Mutating a nanobody against a DUF1871 domain-containing protein

The target is a DUF1871 domain-containing protein: MKTEEILTRIINAWDPLALLAGGAPSNEYDIEIKVICKQVNAATNETQIAQIIYTTFREKTGIELNLLSCLKCAFIVVQEIKGNQQ

The binder starts as this nanobody, numbered sequentially along its chain: EVQLVESGGGLVQPGGSLRLSCAASDYIFNILWMGWYRQAPGKGREFVAAILVIGRTIYADSVKGRFTISRDNSKNTVYLQMNSLRAEDTAVYYCAALESYDGAKIYWGQGTQVTVSS

Here is the predicted structure of the unmutated complex.
């Protein structure tokens, strides 16, 4: 599973702005997902991913997400990436 | 208690235009987005459009290119410009606002009727 597919599933399930629960199109976070995906690789740790998520959402939406929430999301992302390494 | 007040609904012929307005009755602290939903008779409520705090806009596919969401300088009033109206746009239009993510509360207006008919 590609990193972008992992990020898409995790970020859409998290739905940090309650947009998808409100009925917005399912691709509404794709802008953020693509920006995050370009900055994430096998060496990127949870703290770095959390900062990337926070900064990306602030830049693209103007909303400052809770950093603990960003870190929880980042932890799931790293676990999913490691799981696909078998 | 904060209430959202819609206005601008009415009867219009196909191809016509209407402009809806929605104003908060009092200050809403930490608005994350404001937007519009609609509900046709016998159907569920569906998303129409939203505007985020930074000004980014989101539209349902069914209204893209025809509807435009905007807001005033106070950011407590949003507008929905509806052009090229069709019979399927007939619905009660509801304003919605999301306040604060971590204790998220969605405020709903009471709705304004839009009827597109010959």

All structures and binding changes here are computed predictions, not experimental observations.

Step 1 makes p.Leu32Phe in the binder's CDR1, where leucine rests against target Ile63. Is the variant predicted to hold the target as well as the starting design does?

Prediction: Yes, and even better. Phe32 keeps target Ile63 and also reaches Leu17, so the larger ring probably covers more hydrophobic surface. This becomes the running best.

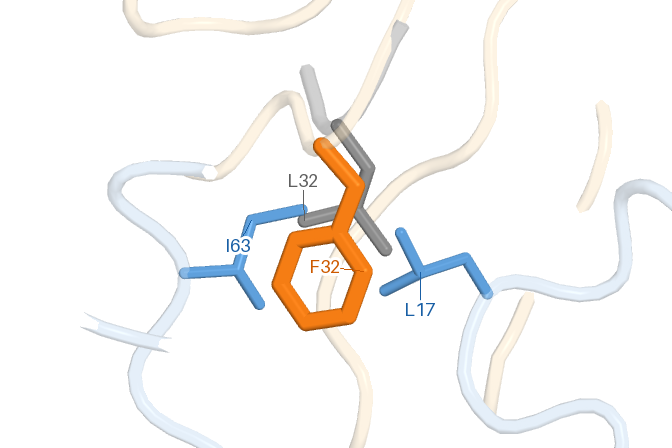
Binder p.Leu32Phe beside target Leu17 and Ile63, with the old side chain gray, the new one orange and target residues blue. Throughout, dashed lines are the polar contacts of just the one model drawn; the text goes by what most predictions agree on, which may be fewer bonds.

Step 2 combines p.Leu98Ile, p.Ser100Asn and p.Ala104Leu in CDR3. Of the old residues, only Leu98 has a steady contact, with target Leu17. Quick check: predicted gain, loss, or wash?

Prediction: Gain. Ile98 and Asn100 make no lasting contact, but Leu104 settles against target Ala18. That hydrophobic contact may help, though no mutation is tested alone. All three carry forward.

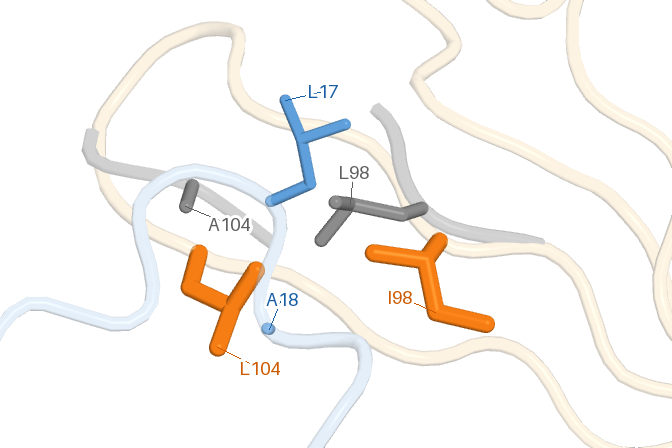
Binder p.Leu98Ile and p.Ala104Leu with target Leu17 and Ala18.

Step 3 makes p.Ile58Ala in CDR2, where isoleucine lies against target Leu19 and Glu28. Does predicted binding retain, exceed, or fall short of the running best's level?

Prediction: Falls short. Ala58 only grazes target Ala24 and Glu28. Binder Phe47 picks up target Gly22 and binder Leu52 picks up target Leu19, but these apparently cannot replace the lost hydrophobic bulk. Ile58 stays.

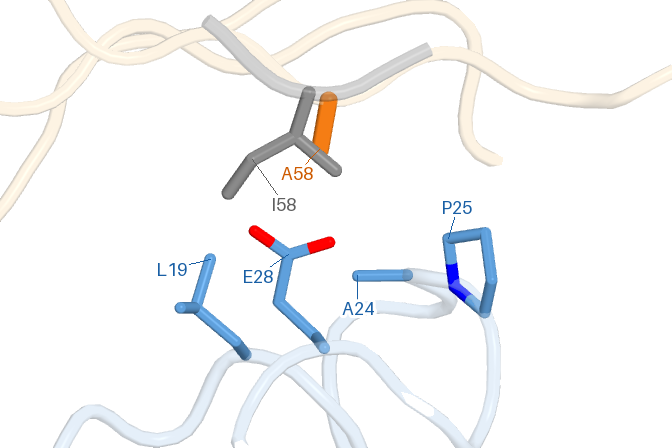
Binder p.Ile58Ala with target Leu19, Ala24, Pro25 and Glu28.

Step 4 combines p.Ile58Asp, p.Tyr59Leu and p.Ile98Ala. Binder Ile58 meets target Leu19 and Glu28, Tyr59 in CDR2 brushes target Pro25, and Ile98 has no steady partner. True or false: predicted binding changes very little.

Prediction: False; it deteriorates sharply, and the variant is dropped. It cannot be placed reliably on the target. An aspartate between oily Leu19 and acidic Glu28 of the target is a plausible culprit, but the other mutations may contribute.

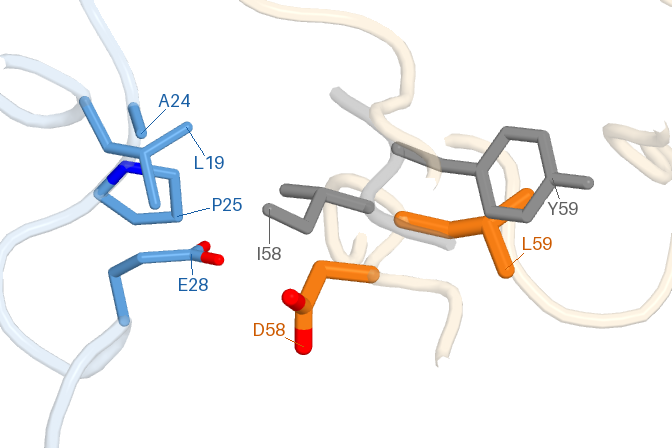
Binder p.Ile58Asp and p.Tyr59Leu with target Leu19, Ala24, Pro25 and Glu28.

Step 5 combines p.Trp33Val, p.Arg56Tyr and p.Tyr59Leu. Trp33 in CDR1 hydrogen-bonds to the backbone of target Leu17 and leans on Leu19. Arg56 in CDR2 forms salt bridges with target Glu28 and Glu32 and hydrogen-bonds to the backbone of Glu28 and Lys60. Tyr59 skims target Pro25. Is the set predicted to be affinity-enhancing, affinity-reducing, or affinity-neutral?

Prediction: Strongly affinity-reducing, so it is discarded. No dependable binding arrangement emerges. Valine has no side-chain hydrogen-bond donor and tyrosine no positive charge, so either loss could matter.

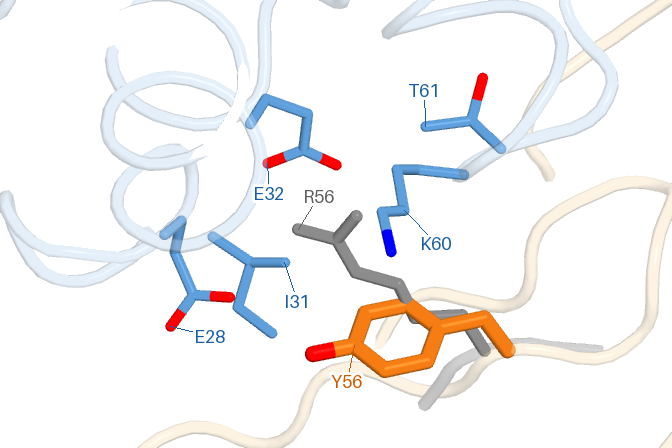
Binder p.Arg56Tyr with target Glu28, Glu32 and Lys60.

Step 6 pairs p.Asn30Gly with p.Ile31Leu in CDR1, where neither old residue steadily touches the target. Would they make the binder better?

Prediction: Probably, yes, and both join the running best. Gly30 still has no steady contact and Leu31 just brushes target Ile63, which explains little. The loop may adopt its bound shape more easily.

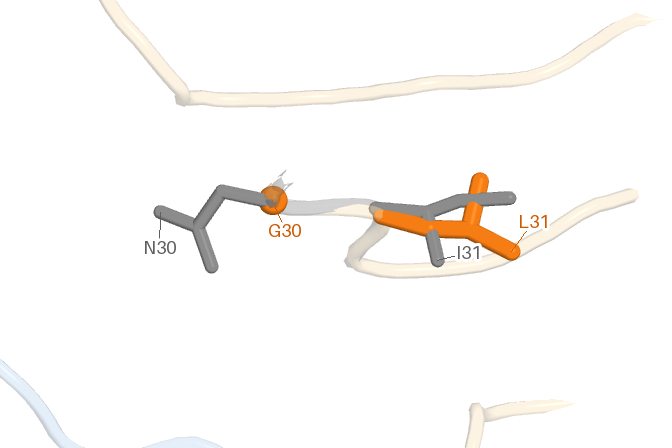
Binder p.Asn30Gly and p.Ile31Leu, with no target residue close enough to draw.

Step 7 combines p.Ile54Val, p.Ile58Asp and p.Tyr59Leu, all in CDR2. Ile54 sits against target Thr61 and Gly62, Ile58 against target Leu19 and Glu28, and Tyr59 lightly against target Pro25. Is the variant expected to hold on as well as before?

Prediction: No, far less well, and it is set aside. Its position on the target is uncertain. The aspartate is again suspect, but p.Tyr59Leu accompanies it both times, so their effects cannot be separated.

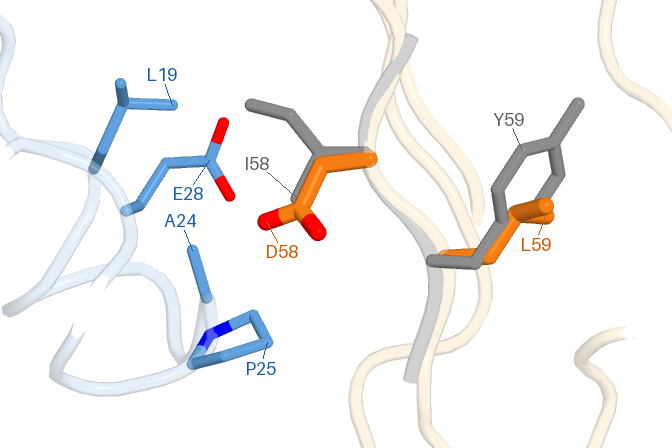
Binder p.Ile58Asp and p.Tyr59Leu, laid onto the earlier design's pose, with target Leu19, Ala24, Pro25 and Glu28.

Step 8 makes p.Trp33Phe alone, replacing the ring that contacts target Leu19 and hydrogen-bonds to the Leu17 backbone. Predicted gain, loss, or wash?

Prediction: A large loss, with no trustworthy fit to the target. Phenylalanine is aromatic but, like the valine of step 5, is smaller and lacks the indole NH. Tryptophan's size, its hydrogen bond or both seem necessary. Trp33 stays.

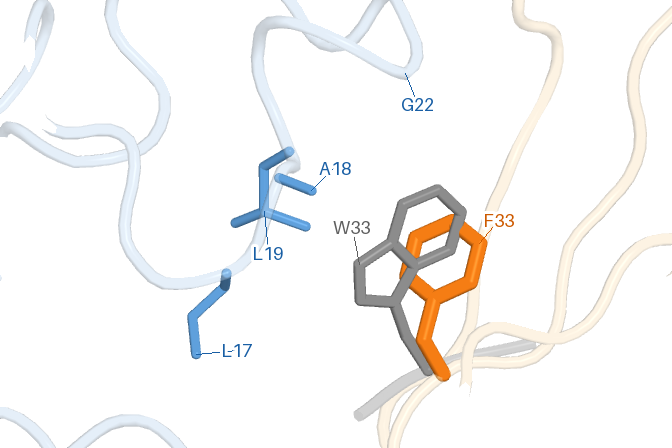
Binder p.Trp33Phe with target Leu17, Ala18, Leu19 and Gly22.

Step 9 combines p.Ile54Leu, p.Arg56Trp and p.Leu104Phe. Binder Ile54 touches target Thr61 and Gly62, Arg56 engages target Glu28, Glu32 and Lys60, and Leu104 touches target Ala18. Determine whether predicted binding retains, exceeds, or falls short of the running best's level.

Prediction: Falls far short, and nothing is kept. The modelled complex is too uncertain to read. Tryptophan cannot form arginine's salt bridges, a likely cost, though the other mutations may share the blame.

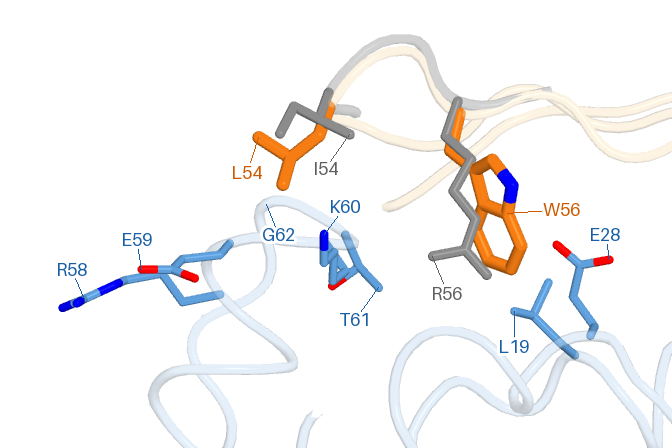
Binder p.Arg56Trp and p.Ile54Leu, laid onto the earlier design's pose, with target Glu28, Lys60, Thr61 and Gly62.

Step 10 pairs p.Ile54Gly with p.Leu104Asp, removing side chains that rest on target Thr61 and Gly62 and on target Ala18, respectively. True or false: predicted binding hardly changes.

Prediction: False; it deteriorates, and the running best stands. Gly54 makes a backbone-to-backbone hydrogen bond with target Thr61, but Asp104 has no steady contact and binder Arg56 loses its bond to the target Lys60 backbone. The lost packing and hydrogen bond probably outweigh the new bond.

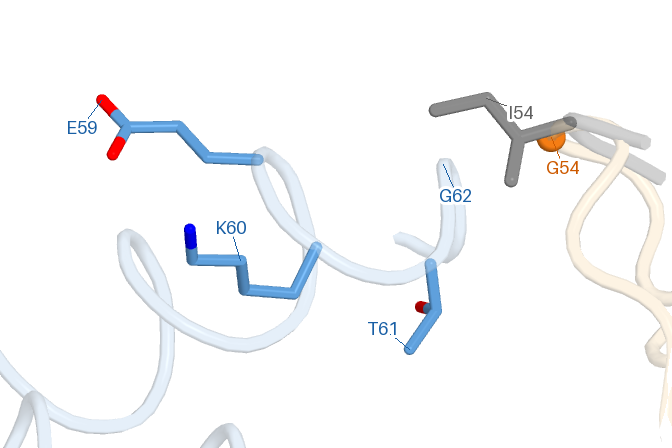
Binder p.Ile54Gly with target Glu59, Lys60, Thr61 and Gly62.

Step 11 pairs p.Leu31Ile with p.Leu104Ile. Binder Leu31 grazes target Ile63, and Leu104 lies against target Ala18. Categorise the predicted effect: affinity-enhancing, affinity-reducing, or affinity-neutral.

Prediction: Strongly affinity-reducing, so both leucines stay. Ile31 loses its light touch, while Ile104 still meets target Ala18. The contacts do not explain so large a drop; isoleucine's branching near the backbone may suit one or both loops poorly.

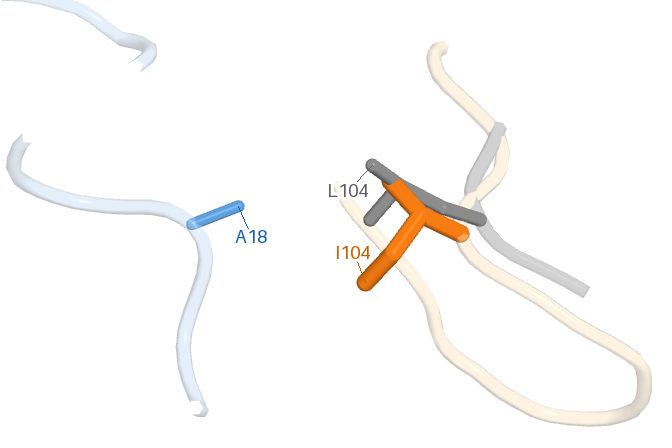
Binder p.Leu104Ile with target Ala18.

Step 12 makes p.Ile54Phe alone, at the binder's contact with target Thr61 and Gly62. Would it make the binder better?

Prediction: Probably not; it looks far worse, and Ile54 stays. Phe54 touches the same target residues, but binder Arg56 loses its hydrogen bond to the target Lys60 backbone, as in step 10. Isoleucine's particular shape may help position that arginine, with neither a ring nor glycine standing in for it.

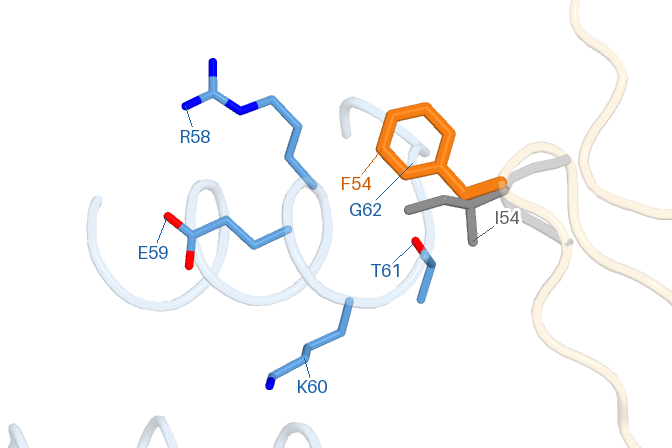
Binder p.Ile54Phe with target Lys60, Thr61 and Gly62.

Step 13 combines p.Arg56His, p.Ile58Arg and p.Ile98Val. Binder Arg56 bonds with target Glu28, Glu32 and Lys60, Ile58 covers target Leu19 and Glu28, and Ile98 now faintly touches target Leu17. Is the variant predicted to hold on as well as before?

Prediction: No, much less well, and it is dropped. No reliable placement is found. Histidine is shorter than arginine and mostly uncharged, and an arginine at 58 apparently does not compensate, though individual effects are unresolved.

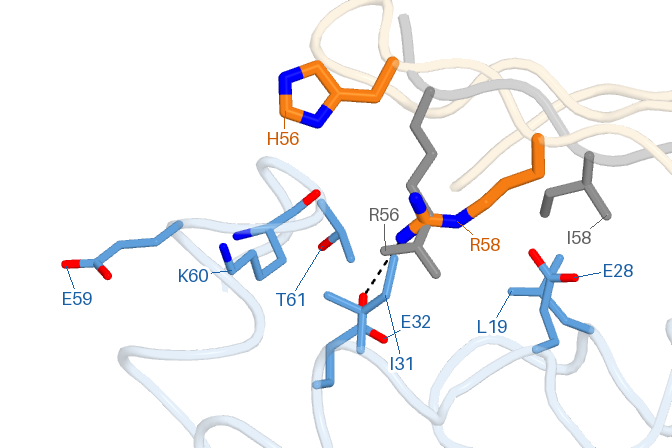
Binder p.Ile58Arg and p.Arg56His with target Leu19, Glu28, Glu32 and Lys60.

Step 14 makes p.Ile106Asp in CDR3, where isoleucine has no steady target contact. Predicted gain, loss, or wash?

Prediction: Gain, giving a new running best. Asp106 has no steady partner either, so contacts do not explain it. An effect on the loop's shape or solvation is possible.

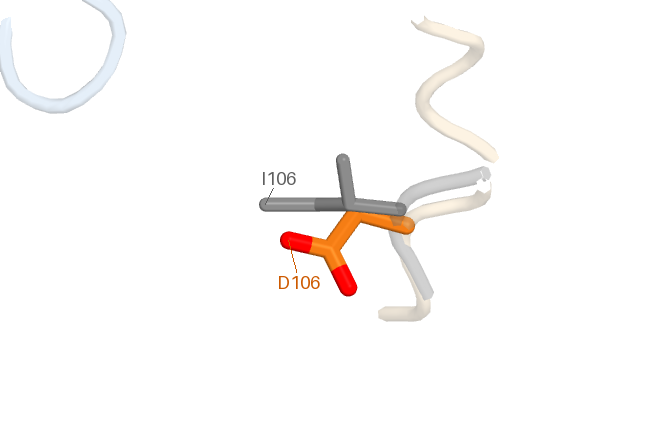
Binder p.Ile106Asp, with no target residue close enough to draw.

Step 15 combines p.Phe32Val, p.Arg56Leu and p.Ile58Tyr. Binder Phe32 spans target Leu17 and Ile63, Arg56 engages target Glu28, Glu32 and Lys60, and Ile58 meets target Leu19 and Glu28. Does predicted binding retain, exceed, or fall short of the running best's level?

Prediction: Falls far short, and none is kept. The variant has no convincing position on the target. A smaller side chain at 32, lost charge at 56 and a bulky ring at 58 could each contribute.

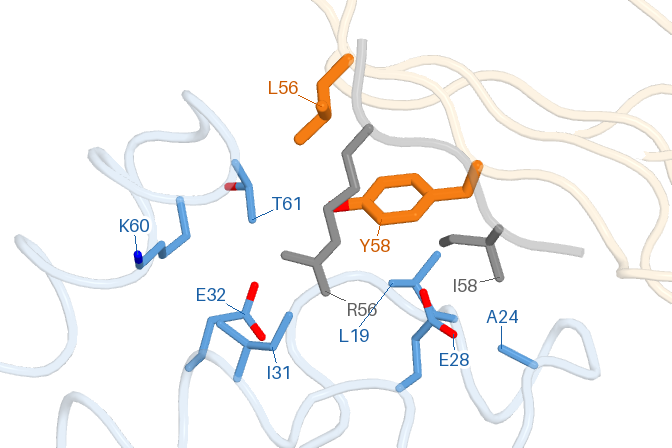
Binder p.Ile58Tyr and p.Arg56Leu with target Leu19, Glu28, Glu32 and Lys60.

Step 16 makes p.Glu99Val in CDR3, where glutamate makes no lasting target contact. True or false: predicted binding changes very little.

Prediction: True. Val99 also lacks a steady contact, which probably explains the tolerance. The running best keeps Glu99.

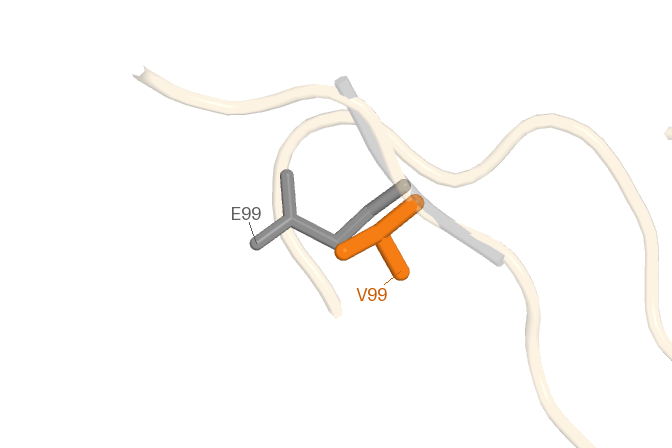
Binder p.Glu99Val, with no target residue close enough to draw.

The best design overall comes from step 14 and carries p.Asn30Gly, p.Ile31Leu, p.Leu32Phe, p.Leu98Ile, p.Ser100Asn, p.Ala104Leu and p.Ile106Asp. It is predicted to bind far better than the start, with a confidently modelled interface.

Its sequence is: EVQLVESGGGLVQPGGSLRLSCAASDYIFGLFWMGWYRQAPGKGREFVAAILVIGRTIYADSVKGRFTISRDNSKNTVYLQMNSLRAEDTAVYYCAAIENYDGLKDYWGQGTQVTVSS

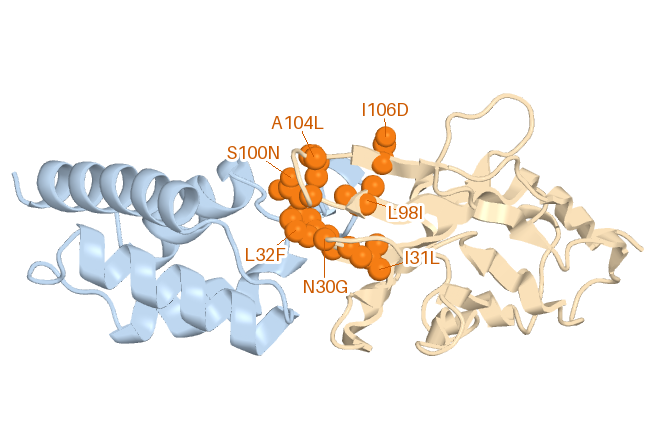
The whole final complex, with the target pale blue, the binder pale orange and side chains that differ from the start as orange spheres.

What does this target want from a binder? The predictions favor hydrophobic cover for its loops and nearby helix residues: binder Phe32 on target Leu17 and Ile63, binder Ile58 on target Leu19 and Glu28, and binder Ile54 on target Thr61 and Gly62. They favor tryptophan at binder position 33, offering both bulk and a hydrogen bond to the target Leu17 backbone. They also point to a long, positive arginine at 56 facing target Glu28 and Glu32, and leucine at 104 on target Ala18, though neither position is varied alone. Binder framework residues Tyr37 and Phe47, along target Gly22 to Ala24, and CDR2 residues Leu52 and Val53, on target Thr61 and Gly62, complete the interface but are untested.

The predictions argue against shrinking binder Trp33 or Ile58 and against phenylalanine at 54. Less directly, they discourage replacing Arg56, putting charge at 58 or 104, and switching both Leu31 and Leu104 to isoleucine. Away from the contacts, they favor aspartate at binder position 106, for reasons the interface does not reveal.